# Reshaping a minibinder against a Pseudomonas lipoprotein

Our target was this Pseudomonas lipoprotein: MKSTKTLAVLAISASLLGCASSSIQTVNVPLEATRQNAGQIGRVTLADWNGQTGLSFFITGAPSGVTLPLRLNSFIYKGSCEKRGPVAYAMNDLVNTKREPVRGWTLSRVAPVPLSTLLAGEYSIVLQTAATDGSFDIFCGDIRQEGAAK

We started from this 66-residue minibinder: NEDDDEVGNTVIITPKSHRRYKRIVEENFTKKEIDDFAKRMRRNGGFPDEEIYYFLYRMLLAIQEQ

Structure prediction before any mutation:
Amino acid sequence: MKSTKTLAVLAISASLLGCASSSIQTVNVPLEATRQNAGQIGRVTLADWNGQTGLSFFITGAPSGVTLPLRLNSFIYKGSCEKRGPVAYAMNDLVNTKREPVRGWTLSRVAPVPLSTLLAGEYSIVLQTAATDGSFDIFCGDIRQEGAAK
Amino acid sequence: NEDDDEVGNTVIITPKSHRRYKRIVEENFTKKEIDDFAKRMRRNGGFPDEEIYYFLYRMLLAIQEQ
Repeated sequence: MKSTKTLAVLAISASLLGCASSSIQTVNVPLEATRQNAGQIGRVTLADWNGQTGLSFFITGAPSGVTLPLRLNSFIYKGSCEKRGPVAYAMNDLVNTKREPVRGWTLSRVAPVPLSTLLAGEYSIVLQTAATDGSFDIFCGDIRQEGAAK
Repeated sequence: NEDDDEVGNTVIITPKSHRRYKRIVEENFTKKEIDDFAKRMRRNGGFPDEEIYYFLYRMLLAIQEQ
């Protein structure tokens, strides 16, 4: 009803009283490849903890010719992938590494914003190549909770 | 029964599901792979073990579908 997720989090936290929560809400968001990255599959898991949003990305590939080790910039924009507004959060401070025995890349970021805030508004996530690789978008996904409406 | 924690694209990681994810991950990744990934996740944002193992579990599923 009102901030139902906030109430559930408080109830869980009260039960444990510990510093670490034993139950974590996550939302899985698919990422659509842009034209420059056609055919690739991407996803991001958003996790709610410590009043912040953790973002954990998995992608199957990036455009040919990008610099290795692969570095990506990540952004949360206001608006959707189709009607994008200004950048809300930029998360561009980490070097990505290639996955060891399987094909694909992972990266992790933290946004200083509660997950409930992202879910209550209209936001999208963008992965972009680093400046050394031309700063173009390779994935975008709309932050949207599905099937949780009550 | 592992779907009990999932509604649409939302998953609640509980102590029970975490133990299940951890078991599956430990069966499919080496200790070094898990430790290296966990180190990166903790450095990047202090991610808890529950999220670290869940992400590895999700990655395993995605890899198996390739």

The site lay across the target's strands and neighbouring loops. Target residues I24 to N28 offered backbone hydrogen bonds, A47, W49 and F58 a nonpolar surface, and T106 and S108 hydroxyl groups. Every structure and binding effect here was a model's prediction, presumably a reasonable guess, and none was measured.

## 1. T10->Q

Our first candidate, T10->Q in the binder's strand, was a poorer predicted binder than the start. Neither could be placed reliably on the target, so contacts offered no explanation.

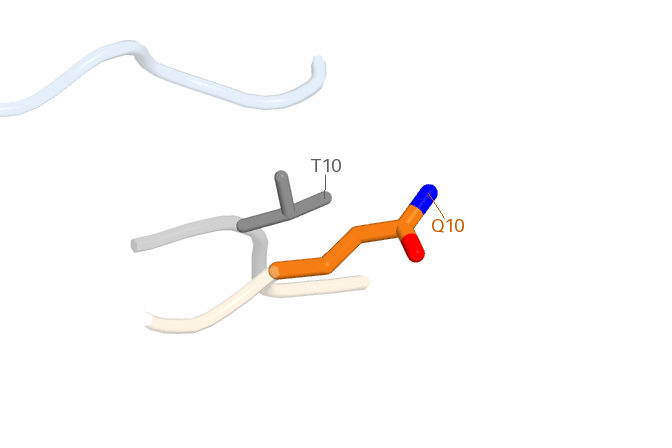
T10->Q, with the old binder overlaid on the new pose, the old side chain gray and the new orange; target residues, otherwise blue, were too distant to draw. Each close-up shows one of several predicted models, with close polar atoms joined by dashes; the description keeps to bonds found in a majority of the models.

## 2. F55->A

With F55->A, predicted affinity was far higher, and this became the best design so far. The binder now had a defined pose, in which A55, on its third helix, just grazed target S56. Perhaps the bulky phenylalanine had kept that helix from settling against the target.

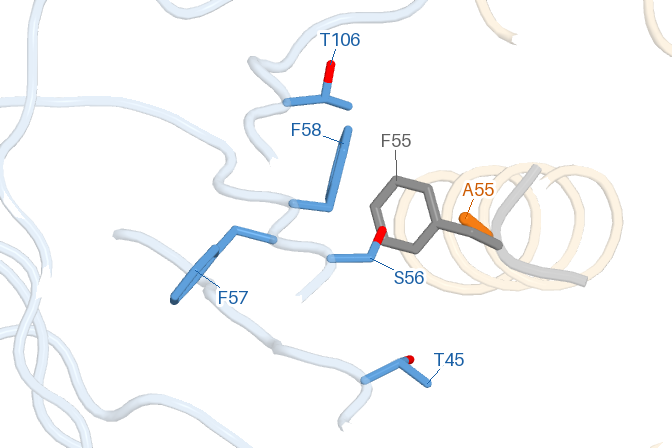
F55->A with target T45, S56, F57, F58 and T106.

## 3. F47->Y/Y54->H/A62->V

F47->Y/Y54->H/A62->V gave a far poorer predicted binder. Binder F47 had rested against target W49, G54, S108 and V110, binder Y54 had hydrogen-bonded to target N28, and binder A62 had met target F58. No reliable pose remained. An added hydroxyl, a smaller ring or extra bulk could each have disturbed the fit.

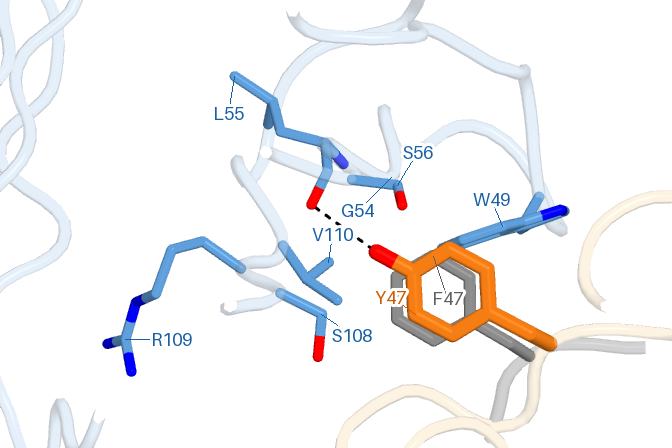
F47->Y with target residues including W49, G54, S108 and V110.

## 4. G8->L/G46->Y/Y54->T

Predicted affinity was far lower with G8->L/G46->Y/Y54->T, and the pose became uncertain. Both loop glycines had only brushed the target, but may have allowed backbone shapes that larger residues resist. Threonine was probably also too short to replace tyrosine against target N28 and T45.

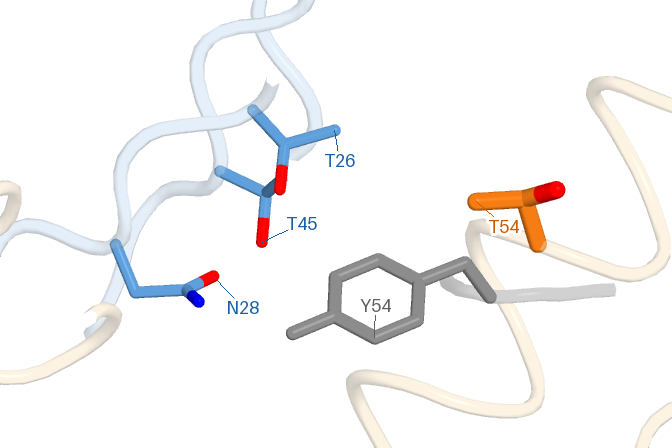
Y54->T, overlaid on the earlier pose, with target T26, N28 and T45.

## 5. V7->E/N9->G/M59->R

The candidate V7->E/N9->G/M59->R was a much poorer predicted binder, with no dependable pose. Binder V7 had been peripheral, whereas N9 had hydrogen-bonded to the target backbone at N28, R144 and E146. Binder M59 had lain against target F58, E100 and V102, a partly nonpolar patch that may have suited arginine badly. No single mutation could be blamed.

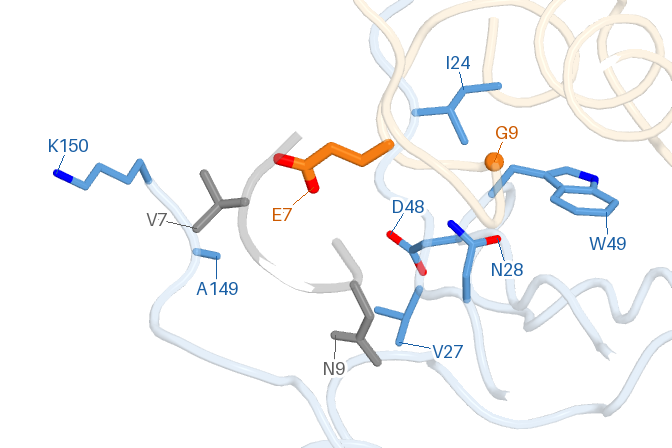
N9->G and V7->E, overlaid on the earlier pose, with target residues including I24, V27, N28 and W49.

## 6. N44->E

N44->E raised predicted affinity and was carried forward. On the binder's second helix, asparagine had hydrogen-bonded to target S108. Glutamate kept that bond and also reached the S108 backbone and target V95. Nearby, binder R40 gained hydrogen bonds to target T106, and binder M41 met target S108, suggesting that the longer side chain seated the helix better.

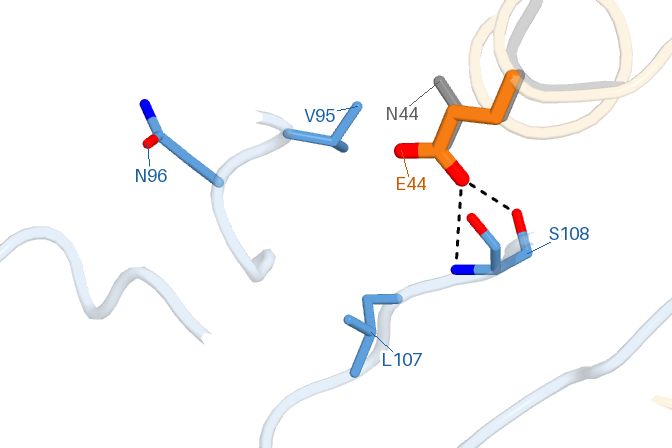
N44->E with target V95, N96, L107 and S108.

## 7. R40->L

One turn away, R40->L made predicted affinity far lower. Arginine had formed a salt bridge with target E100 and hydrogen bonds with target N96 and T106. Leucine, lacking charge and polar groups, kept only the packing against target K98. Binder M41, E44 and F47 also lost contacts, as though the region had loosened.

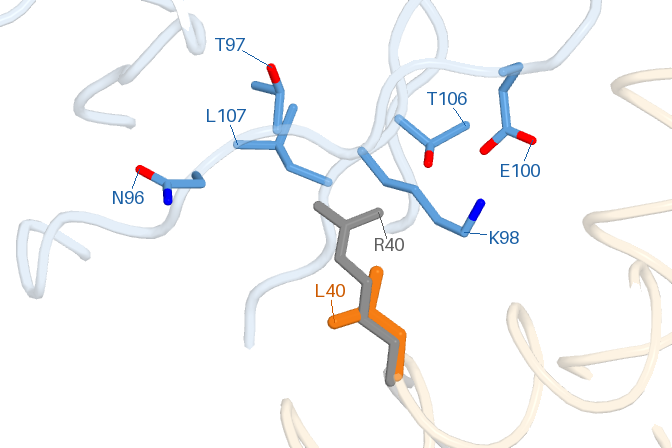
R40->L with target residues including N96, K98, E100 and T106.

## 8. E51->D

E51->D produced a poorer predicted binder. Glutamate had reached from the binder's third helix to target A47, while aspartate merely skimmed target I24, T26, A47 and W49. Since the charge was unchanged, shorter reach was the likely cause.

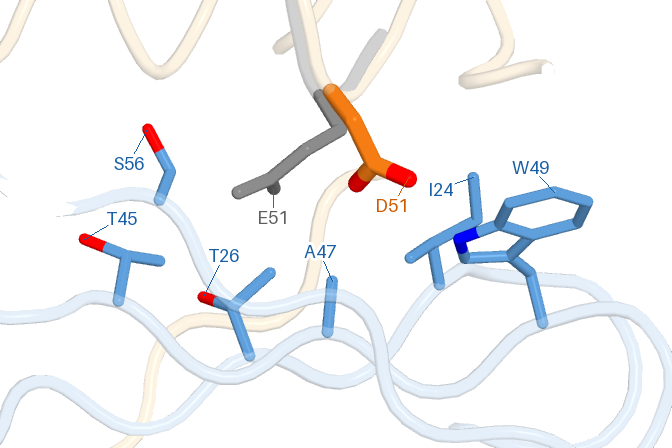
E51->D with target residues including I24, T26, A47 and W49.

## 9. N9->G/E51->I/I63->M

Predicted affinity was higher with N9->G/E51->I/I63->M, making it the best design so far. Binder I51 nestled against target I24, A47 and W49, a plausible nonpolar match, and binder M63 reached target F58 as well as V102. Glycine gave up the hydrogen bonds of binder N9, although neighbouring G8 paired with the backbone of target E146. The added packing may have outweighed that loss.

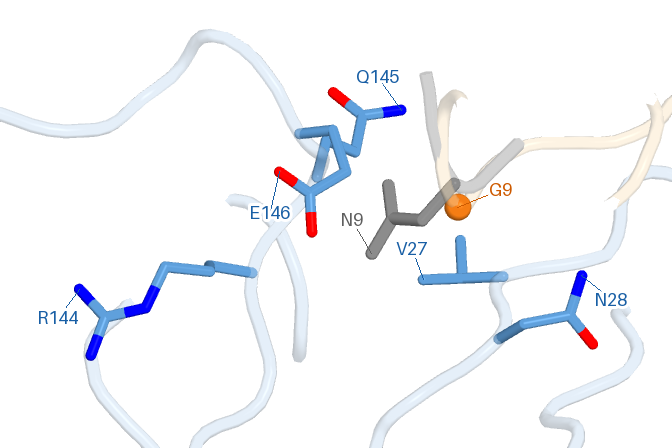
N9->G with target V27, N28, R144, Q145 and E146.

## 10. G9->N/L56->M/M59->I

G9->N/L56->M/M59->I was a better predicted binder, and all three mutations were kept. Asparagine recovered its hydrogen bonds to target N28, R144 and E146, while binder G8 lost its backbone bond. Binder I59 held on to target F58 and T106 but not E100, and position 56 made no steady contact before or after. The restored network was a plausible cause, though it was never tested alone.

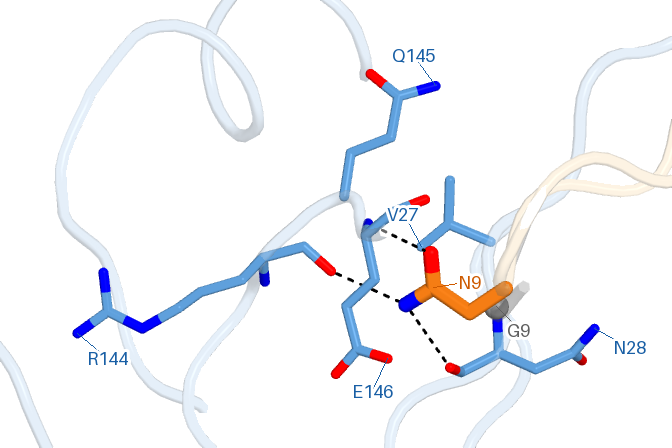
G9->N with target V27, N28, R144, Q145 and E146.

## 11. I12->L/R40->E/E50->K

I12->L/R40->E/E50->K left predicted affinity about the same, and was set aside. Binder position 12 still touched target Q25, but E40 lost arginine's hold on target K98 and T106. Meanwhile, binder K50, E33 and F37 gained packing against target I24, P101 and T106, respectively. These gains may have compensated, so arginine was not indispensable in every setting.

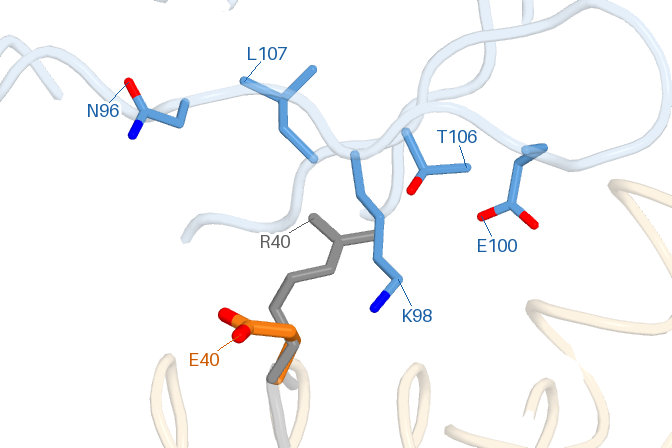
R40->E with target N96, K98, E100, T106 and L107.

## 12. V11->E

With V11->E, predicted affinity hardly moved, and valine stayed. Both residues hydrogen-bonded to target T26 through their backbone, which probably explained why such different side chains were tolerated.

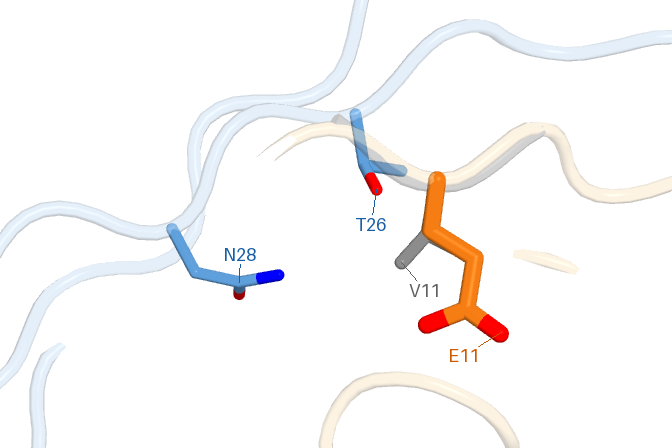
V11->E with target T26 and N28.

## 13. V7->S/P15->K/M63->I

V7->S/P15->K/M63->I was a comparable predicted binder and was not kept. Binder position 7 remained peripheral, lysine touched target S22 more lightly than proline had, and isoleucine retained target V102 while losing F58. Together, these packing changes apparently mattered little.

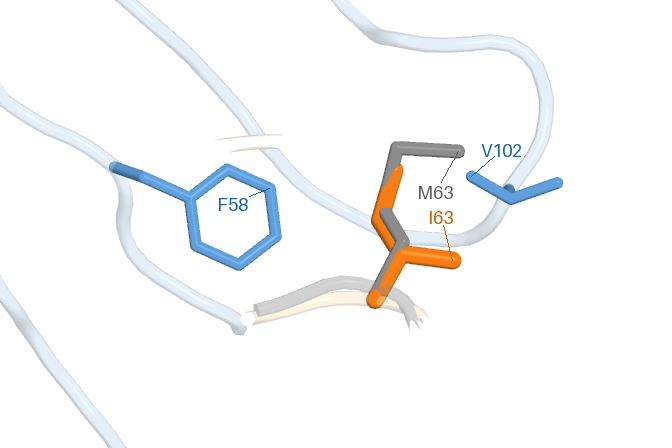
M63->I with target F58 and V102.

## 14. I12->F

Predicted affinity was essentially unchanged by I12->F, so isoleucine remained. Either side chain lay against target Q25, suggesting that the larger ring found little more to grip.

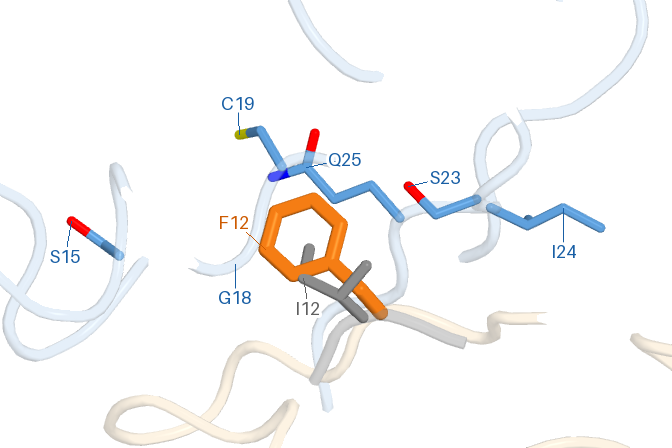
I12->F with target residues including S23, I24 and Q25.

## 15. V7->E/Y54->R/M63->I

V7->E/Y54->R/M63->I lowered predicted affinity. Binder Y54 had covered target T26 and T45 and hydrogen-bonded to target N28, whereas arginine only grazed T26 and N28. Binder position 63 lost steady contact, and position 7 stayed marginal. Losing the tyrosine seemed the likeliest cause, since M63->I had been tolerated in another combination.

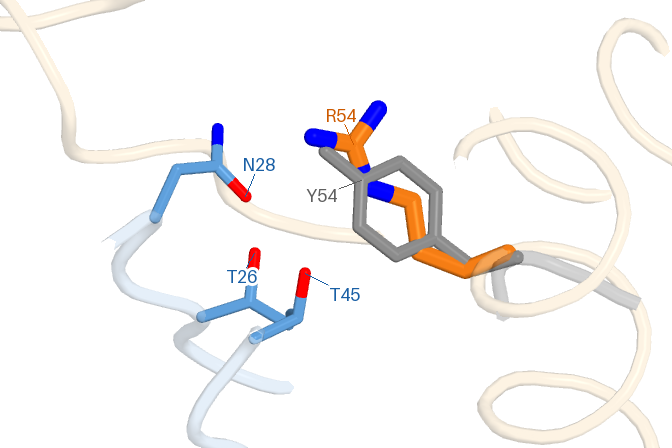
Y54->R with target T26, N28 and T45.

## 16. M41->I

M41->I made no clear difference to predicted affinity and was not adopted. Isoleucine sat more closely against target S108 than methionine had, but binder E44 traded its hydrogen bonds there for packing against target R109. Gains and losses may have cancelled.

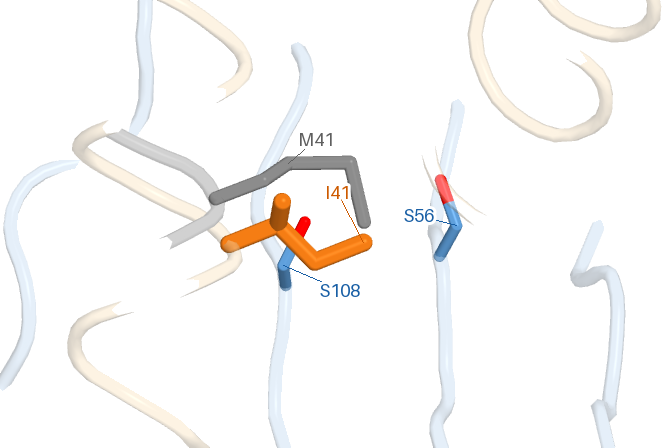
M41->I with target S56 and S108.

## What the predictions favored

Candidate 10 was the best overall: NEDDDEVGNTVIITPKSHRRYKRIVEENFTKKEIDDFAKRMRREGGFPDEIIYYAMYRILLAMQEQ

It carried N44->E/E51->I/F55->A/L56->M/M59->I/I63->M and was a far better predicted binder than the start, with a confidently modelled interface.

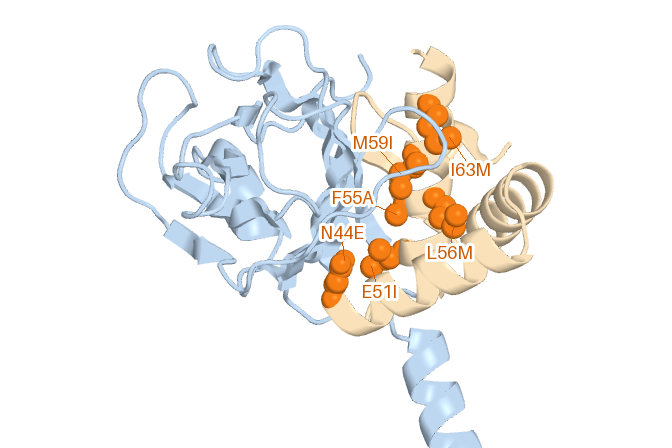
The final complex, with the target pale blue, the binder pale orange and side chains that differ from the start as orange spheres.

So what did this target want? The predictions favored a binder strand paired with target I24 to N28 through the backbones of binder N9, V11 and I13, with the asparagine also tying down the target's R144 to E146 loop. Side chains at binder positions 11 and 12 had some latitude.

On the binder's third helix, they favored a small residue at 55, the clearest single gain. Evidence from combined mutations also supported tyrosine at 54, a nonpolar residue at 51 facing target W49, and nonpolar residues at 59, 62 and 63 around target F58. On the second helix, long polar side chains, R40 and E44, suited target T106 and S108, while binder F47 in the following loop covered target G54 and V110.

The predictions argued against a bulky ring at binder position 55, leucine at 40 and a short acid at 51, and, less directly, against replacing Y54 or putting arginine at 59.